User: The site on this target, a CBS domain-containing protein from Chloroflexota, mixes greasy helical surface with charged side chains. How can a binder cover the first while accommodating the second?

Target: MKLELVKNWMTHDVITITPETTLPEAHKLMADYRIRRLPVVKNGHLVGIVTRGDIRGAEASDATSLSVWELNYLLSNLKIKEIMTHHPIVISQEANIDEAAQLMLENKISGLPVVDYHGELVGIITESDIFRIVVQAWREVSADNVM

Starting minibinder, 85 residues: QLRLFEGVVDDPELRARFRRYLEEFNAIMEDFDDDDDDDINARFGAIGMTRSEFAYLAVILFKAHSGQISPETAQEQIRELIERQ

This is the structural model for those sequences.
């Protein structure tokens, strides 16, 4: 078994939204499931990704310039397609985890949608997943080597 | 089980510094779900290794594990990274 493959470390049960999902709906999903990013899927295809930072940035920007009524109206009607990252950087589930870590480092992003060879979303891998792999491996070395 | 550190952390001084970083990092990761990226980056500053530096460390370990670089090369690169602290 090739333990270094993305599919062996990714989160498989990915919660997704659509481009027509509203900002408040996406924000609630992130809070309810304690997640920081949502892949955006349309007609079975990955079309974007939105982060909690993207949502908070959009909320804060509008809040400083608008009346309460204007803000409420805009947020209630704001669609994720308007704030999401279009054409997100993705990784194959068959890729090596070093490639995932490199992409996140180079592009200054903390999570990658994972796709199969058809381009269908099959998971998500994050910087925290990468870091937990390193910590787990270190614990095993430390248990073998009394220091 | 990934043997990421095989042949890479043979130097006792390097190993001791790794233990310190990883123990502090594990404590940070316990709070990771609640915070935005800016807050997490401030927490990394307290341990003397930035989030990006730790990500780079992970890349080195994974490349050594896959045979893309030798364990000796990996240890040298890690030492250089840590000595810049």
């Amino acid at each position: 078994m090739k333990l270094e493959l993305v599919k062996n470390w990714m989160t498989h049960d990915v919660i997704t939204i659509t481009p027509e999902t509203t900002l408040p709906e996406a924000h609630k999903l992130m809070a309810d499931y304690r997640i920081r990013r949502l892949p955006v899927v349309k007609n079975g295809h990955l079309v974007g990704i939105v982060t909690r930072g993207d949502i908070r940035g959009a909320e804060a920007s509008d809040a400083t310039s608008l009346s309460v009524w204007e803000l409420n109206y805009l947020l209630s009607n704001l669609k994720i397609k308007e704030i999401m990252t279009h054409h997100p950087i993705v990784i194959s589930q068959e890729a090596n985890i070093d490639e995932a870590a490199q992409l996140m480092l180079e592009n200054k992003i903390s999570g990658l949608p994972v796709v199969d060879y058809h381009g269908e979303l099959v998971g998500i891998i994050t910087e925290s997943d990468i870091f937990r792999i390193v910590v787990q491996a270190w614990r095993e070395v430390s248990a073998d080597n009394v220091m | 089980q990934l043997r990421l550190f095989e042949g890479v952390v043979d130097d006792p001084e390097l190993r001791a510094r790794f233990r310190r970083y990883l123990e502090e990092f594990n404590a940070i990761m316990e709070d990771f779900d609640d915070d935005d990226d800016d807050d997490i980056n401030a927490r990394f500053g307290a341990i003397g290794m930035t989030r990006s530096e730790f990500a780079y460390l992970a890349v080195i370990l994974f490349k050594a594990h896959s045979g893309q670089i030798s364990p000796e090369t990996a240890q040298e690169q890690i030492r250089e990274l840590i000595e810049r602290q």

Reply: The starting binder lays its first and third helices over target F131, V134 and W138, while its acidic stretch meets target R36 and R52. All structures and effects on binding here are computed, reflecting a model's judgement of the interface rather than a measurement. Each candidate is built on the best design so far and compared with it.

User: What do D33R and V59D do?

Reply: The candidate underperforms badly in silico. Binder D33 only grazes target R36 and R52, whereas V59 rests against target A101 and Q102. The variant has no reliable placement. Burying a charge at 59 may be responsible, but neither substitution is isolated.

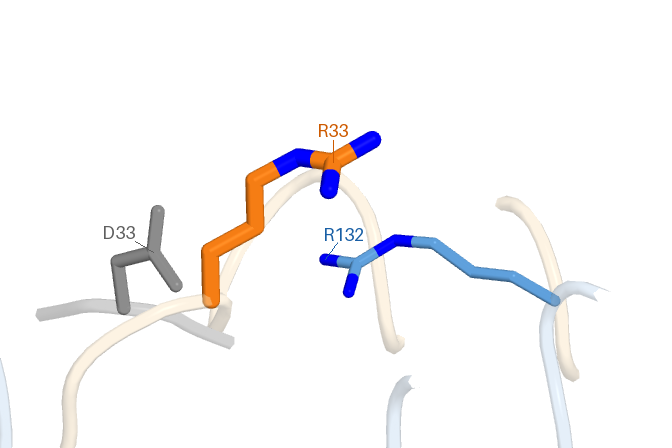
D33R near target R132, overlaid on the earlier pose, with the old side chain gray, the new one orange and target residues blue. Only one of the repeated predictions is pictured each time, with dashes for its possible hydrogen bonds; a bond that most other predictions lack is treated as absent in the text.

User: What about F25A?

Reply: It is predicted to be strongly deleterious. The ring in the binder's first helix covers target F131 and V135, and without it no convincing complex emerges. A methyl group probably cannot fill that space.

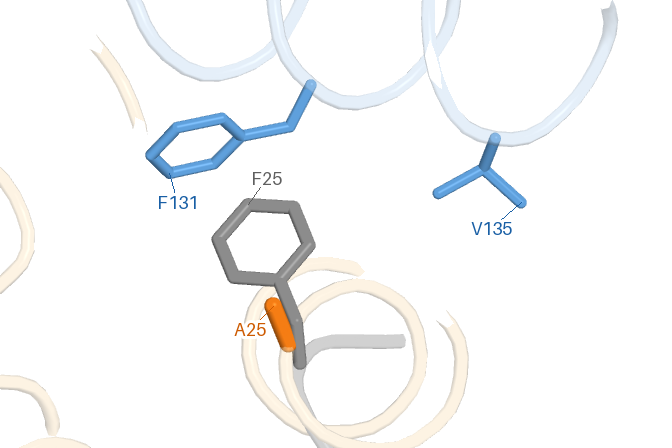
F25A with target F131 and V135.

User: And D37T with F62Y?

Reply: The modelled interface deteriorates sharply. Binder D37 forms a salt bridge with target R36, and F62 nestles among target I97, D98, A101, I130, I133 and V134. The variant's position is uncertain. Either the lost charge or a hydroxyl in that mostly nonpolar pocket could be to blame.

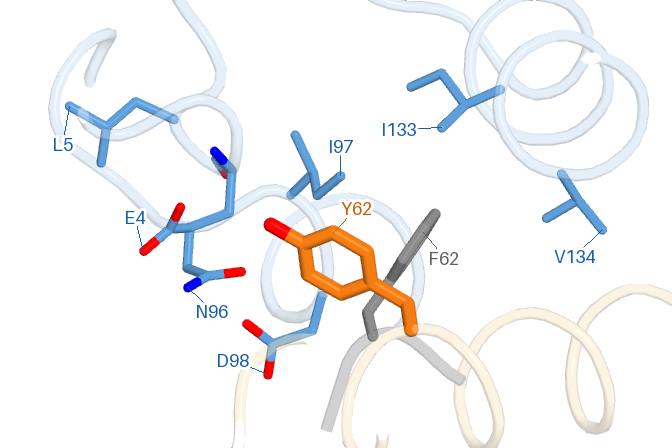
F62Y overlaid on the earlier pose, near target I97, D98, I133 and V134.

User: How do M29L and F32W fare?

Reply: They outperform the start in silico and are carried forward. Binder M29 touches target S128, F131 and R132, while leucine lies against F131, R132 and V135, with a backbone hydrogen bond to R132. Tryptophan at 32 keeps target S128 and also reaches F131. Fuller coverage of this hydrophobic patch may explain the pair's gain.

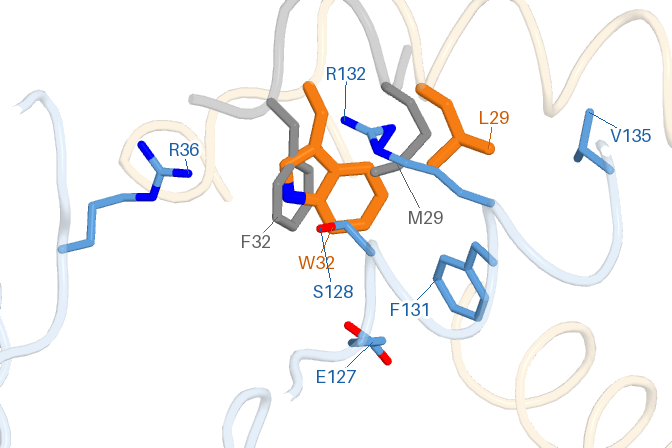
M29L and F32W with target S128, F131, R132 and V135.

User: What happens with F54N?

Reply: It is predicted to weaken binding greatly. Phenylalanine in the binder's third helix presses against target F131 and V134, but asparagine hardly reaches F131. The binder shifts, and its L4 leaves target V134 and A137. A small polar group seems a poor cover for this surface.

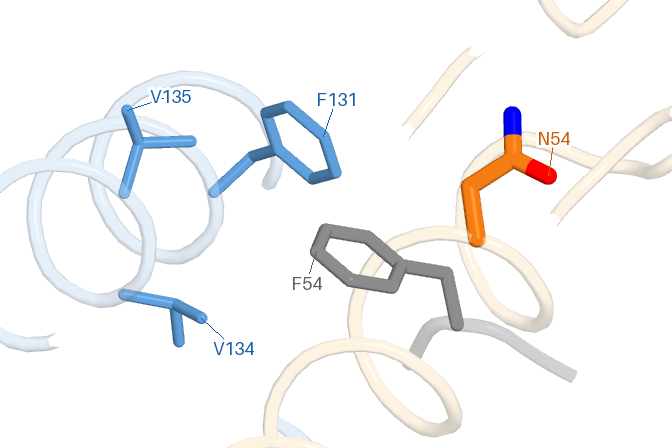
F54N with target F131, V134 and V135.

User: And D35S with F62D?

Reply: This candidate underperforms severely in silico, with no dependable bound arrangement. Serine cannot keep binder D35's salt bridge to target R52, and aspartate replaces the ring beside target I97 and D98. Burying one acid next to another is plausibly costly.

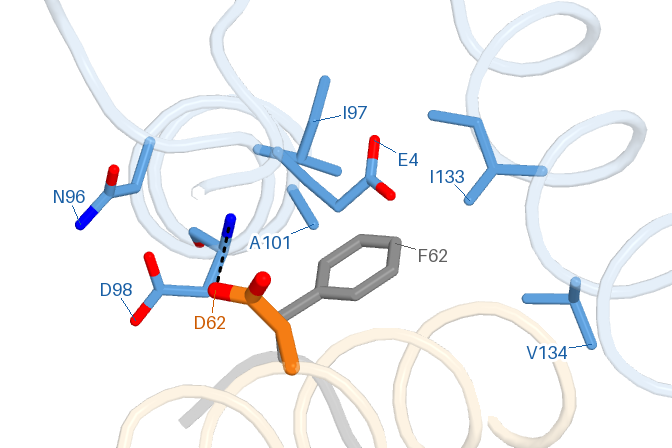
F62D with target I97, D98, A101 and V134.

User: What about Q1G and F5L?

Reply: The modelled interface deteriorates greatly. In the binder's opening loop, glycine loses Q1's hydrogen bond to target E140. Binder F5 spans target A137, W138 and V141, whereas leucine retains only V141. Either loss could loosen this end.

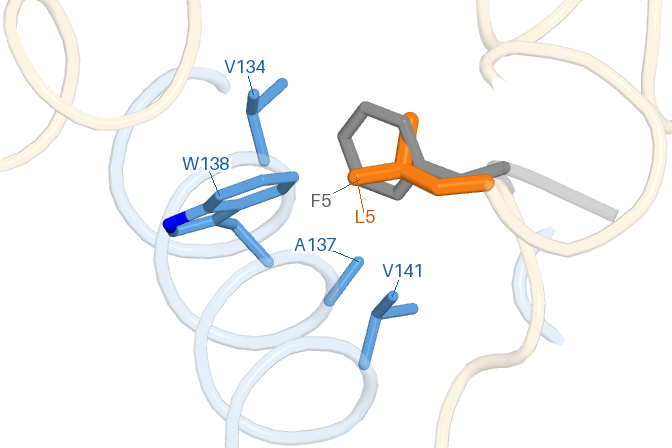
F5L with target A137, W138 and V141.

User: What does L22V do?

Reply: It is predicted to be neutral and is not kept. Binder L22 leans on target W138, and valine touches both W138 and V135, so a smaller hydrophobic side chain apparently suffices.

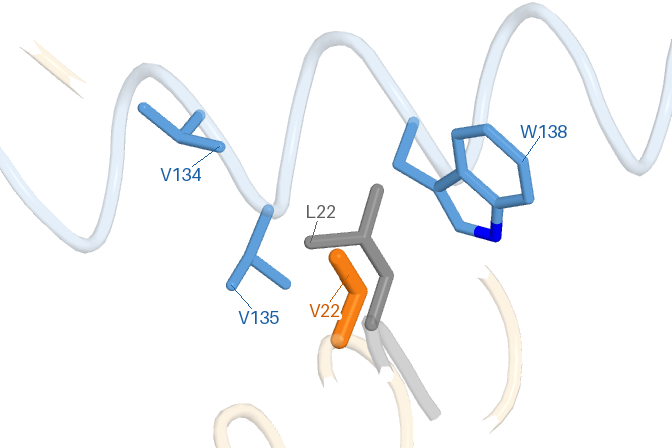
L22V with target V134, V135 and W138.

User: How about R51W with A55L?

Reply: The pair underperforms in silico. Binder R51 lies against target E127 and F131, forming a salt bridge with E127, while tryptophan only brushes them. Leucine at 55 adds target M104, L105 and I130 to alanine's contact with F131. That extra packing may not repay the loss of arginine.

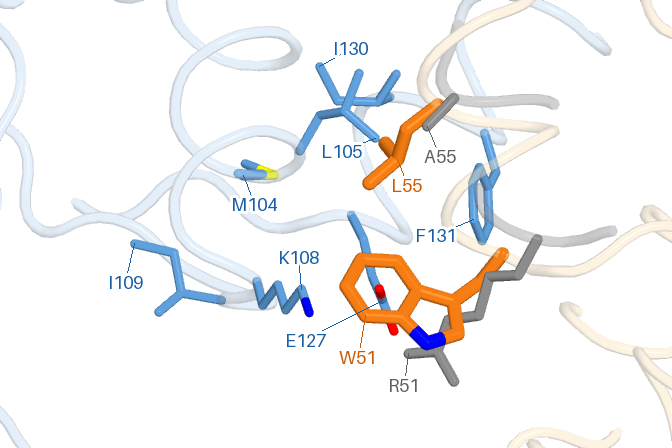
R51W and A55L with target M104, L105, E127, I130 and F131.

User: And F62Y with S66T?

Reply: Together they are predicted to be highly deleterious. The binder shifts, and tyrosine meets target E4, V134 and A137, abandoning most of phenylalanine's pocket. Binder S66 scarcely reaches target N96, and threonine makes no lasting contact. Both candidates containing F62Y fare poorly, suggesting an unwelcome hydroxyl, though neither isolates it.

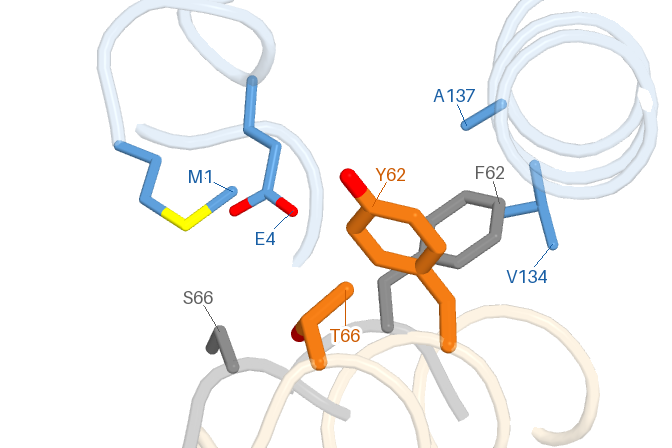
F62Y and S66T with target M1, E4, V134 and A137, the old binder overlaid on the new pose.

User: What do F5I and F18Y do?

Reply: Binding is predicted to weaken drastically. Both original binder rings touch target W138, and the variant cannot be placed with confidence. Disturbed packing around that tryptophan is a possible cause.

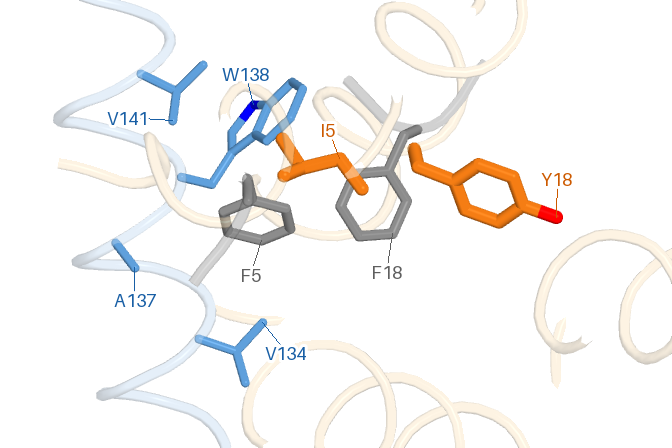
F5I and F18Y overlaid on the earlier pose, near target A137, W138 and V141.

User: What about F62K?

Reply: It underperforms by a wide margin in silico, leaving no trustworthy pose. This single substitution suggests that the pocket lined by target I97, I130 and I133 resists a charge, even with acidic D98 nearby.

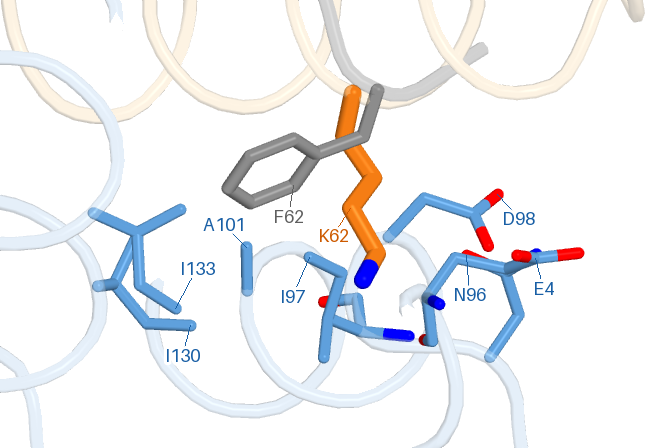
F62K overlaid on the earlier pose, near target I97, D98, I130 and I133.

User: And F5M with A55P?

Reply: The modelled interface deteriorates severely, and the binder's placement becomes unclear. Methionine removes the ring beside target W138, while proline replaces the alanine facing target F131. Lacking a backbone amide hydrogen, proline may also distort the third helix.

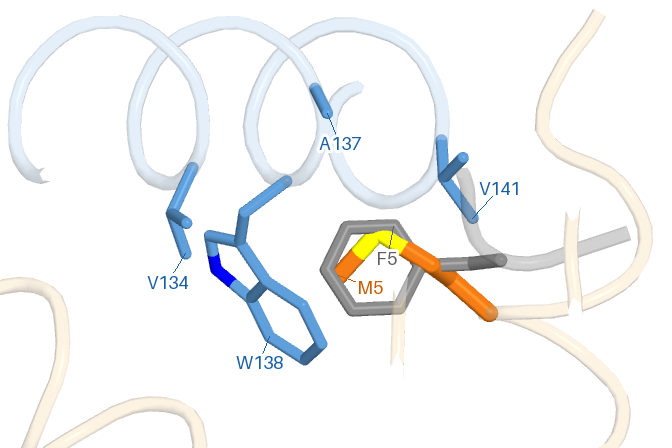
F5M with target A137, W138 and V141.

User: How do A55D and H65T fare?

Reply: They are predicted to be deleterious. Aspartate at 55 keeps target F131 and adds L105 and E127, but probably pays for approaching E127's like charge. Binder position 65 merely trades a faint contact with target E4 for one with M1.

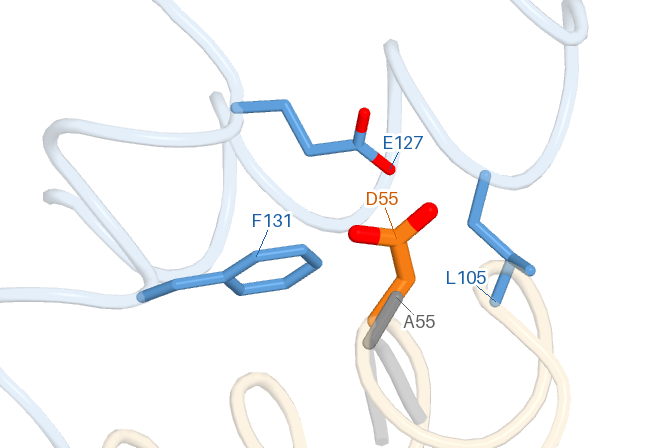
A55D with target L105, E127 and F131.

User: What about H65K and Q68R?

Reply: This candidate underperforms in silico. Arginine turns binder Q68's hydrogen bond with target D98 into a salt bridge, while lysine loses histidine's glancing contact with target E4. Elsewhere, binder L2 and L4 lose target E4 and V134, respectively. Those losses may outweigh the new charge pair, but the local contacts do not explain the result.

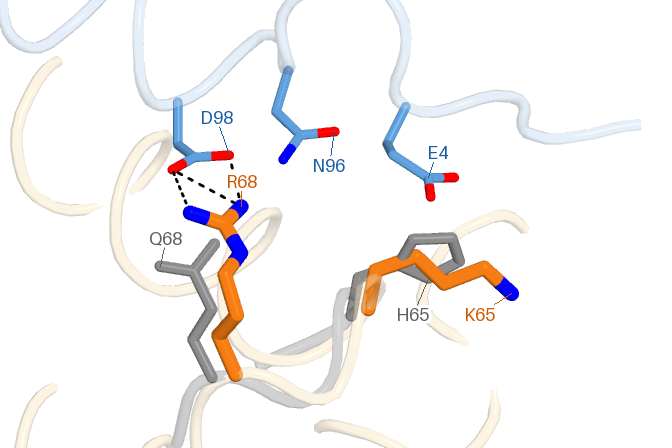
H65K and Q68R with target E4, N96 and D98.

User: What does D35L do?

Reply: The modelled interface improves, and D35L joins M29L and F32W. This binder loop residue gives up its salt bridge to target R52 and makes a backbone hydrogen bond to target R36. Binder W32 gains a backbone hydrogen bond to the same arginine, and binder D34 forms a salt bridge with target R34. The benefit may come from the loop resettling more than from leucine's side chain.

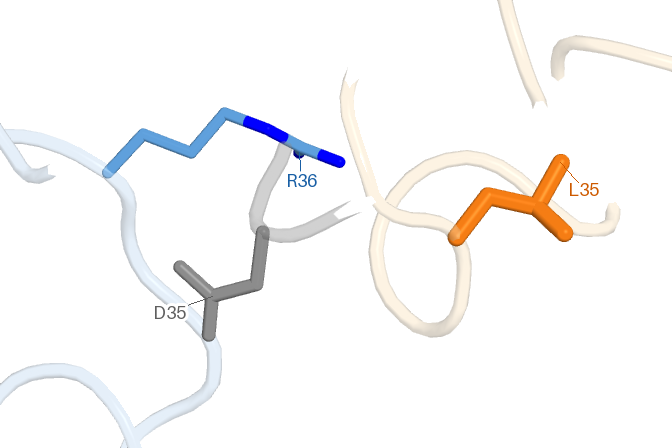
D35L with target R36, the old binder overlaid on the new pose.

User: And N26A with F62L?

Reply: The pair is predicted to strengthen binding and is kept. Alanine at 26 touches target V135, as asparagine does. Leucine at 62 retains only target I97 and D98 from the pocket, while binder K63 gains a hydrogen bond to target Q102. Position 62 apparently need not be aromatic, though neither substitution can be credited alone.

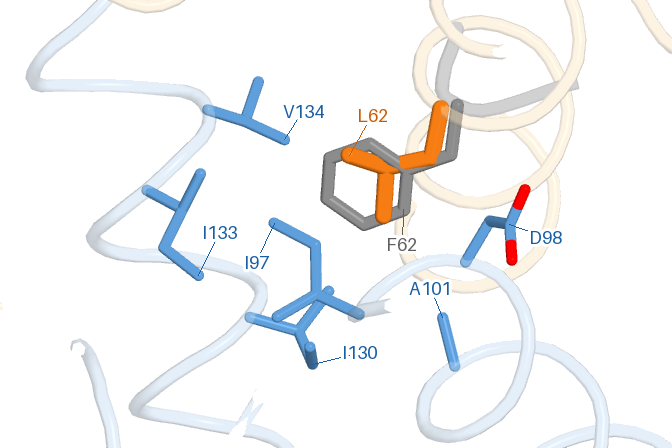
F62L with target I97, D98, A101, I130, I133 and V134.

User: Which design is best overall?

Reply: The one carrying N26A, M29L, F32W, D35L and F62L, which far outperforms the start in silico.

Its sequence: QLRLFEGVVDDPELRARFRRYLEEFAAILEDWDDLDDDDINARFGAIGMTRSEFAYLAVILLKAHSGQISPETAQEQIRELIERQ

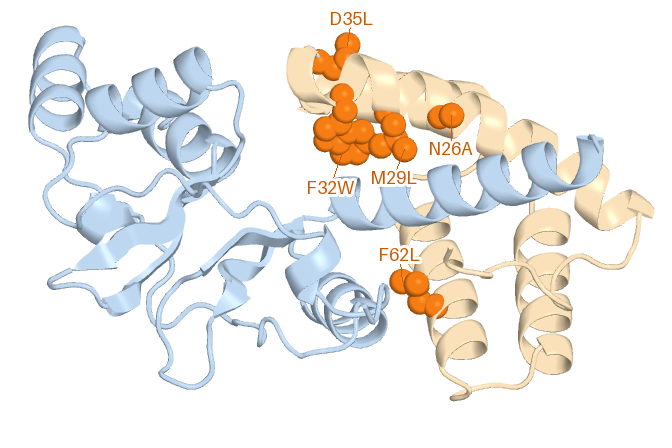
The final complex, with the target pale blue, the binder pale orange and side chains differing from the start as orange spheres.

User: So what does this target want from a binder?

Reply: The predictions favor a broad hydrophobic face. Binder L29, W32 and F54 surround target F131, while binder F5, F18 and an aliphatic residue at 22 gather around target W138. Position 62 does best with a nonpolar side chain, either phenylalanine or leucine. Around this face, the best design pairs binder R51 with target E127, binder D34 and D37 with target R34 and R36, and binder hydrogen-bonding groups with target D98 and Q102.

The predictions most directly disfavor alanine at binder position 25, asparagine at 54 and lysine at 62. With less certainty, because the substitutions come in pairs, they also favor keeping binder F5, R51 and the small A55, and avoiding tyrosine at 62 or aspartate at 55, 59 or 62.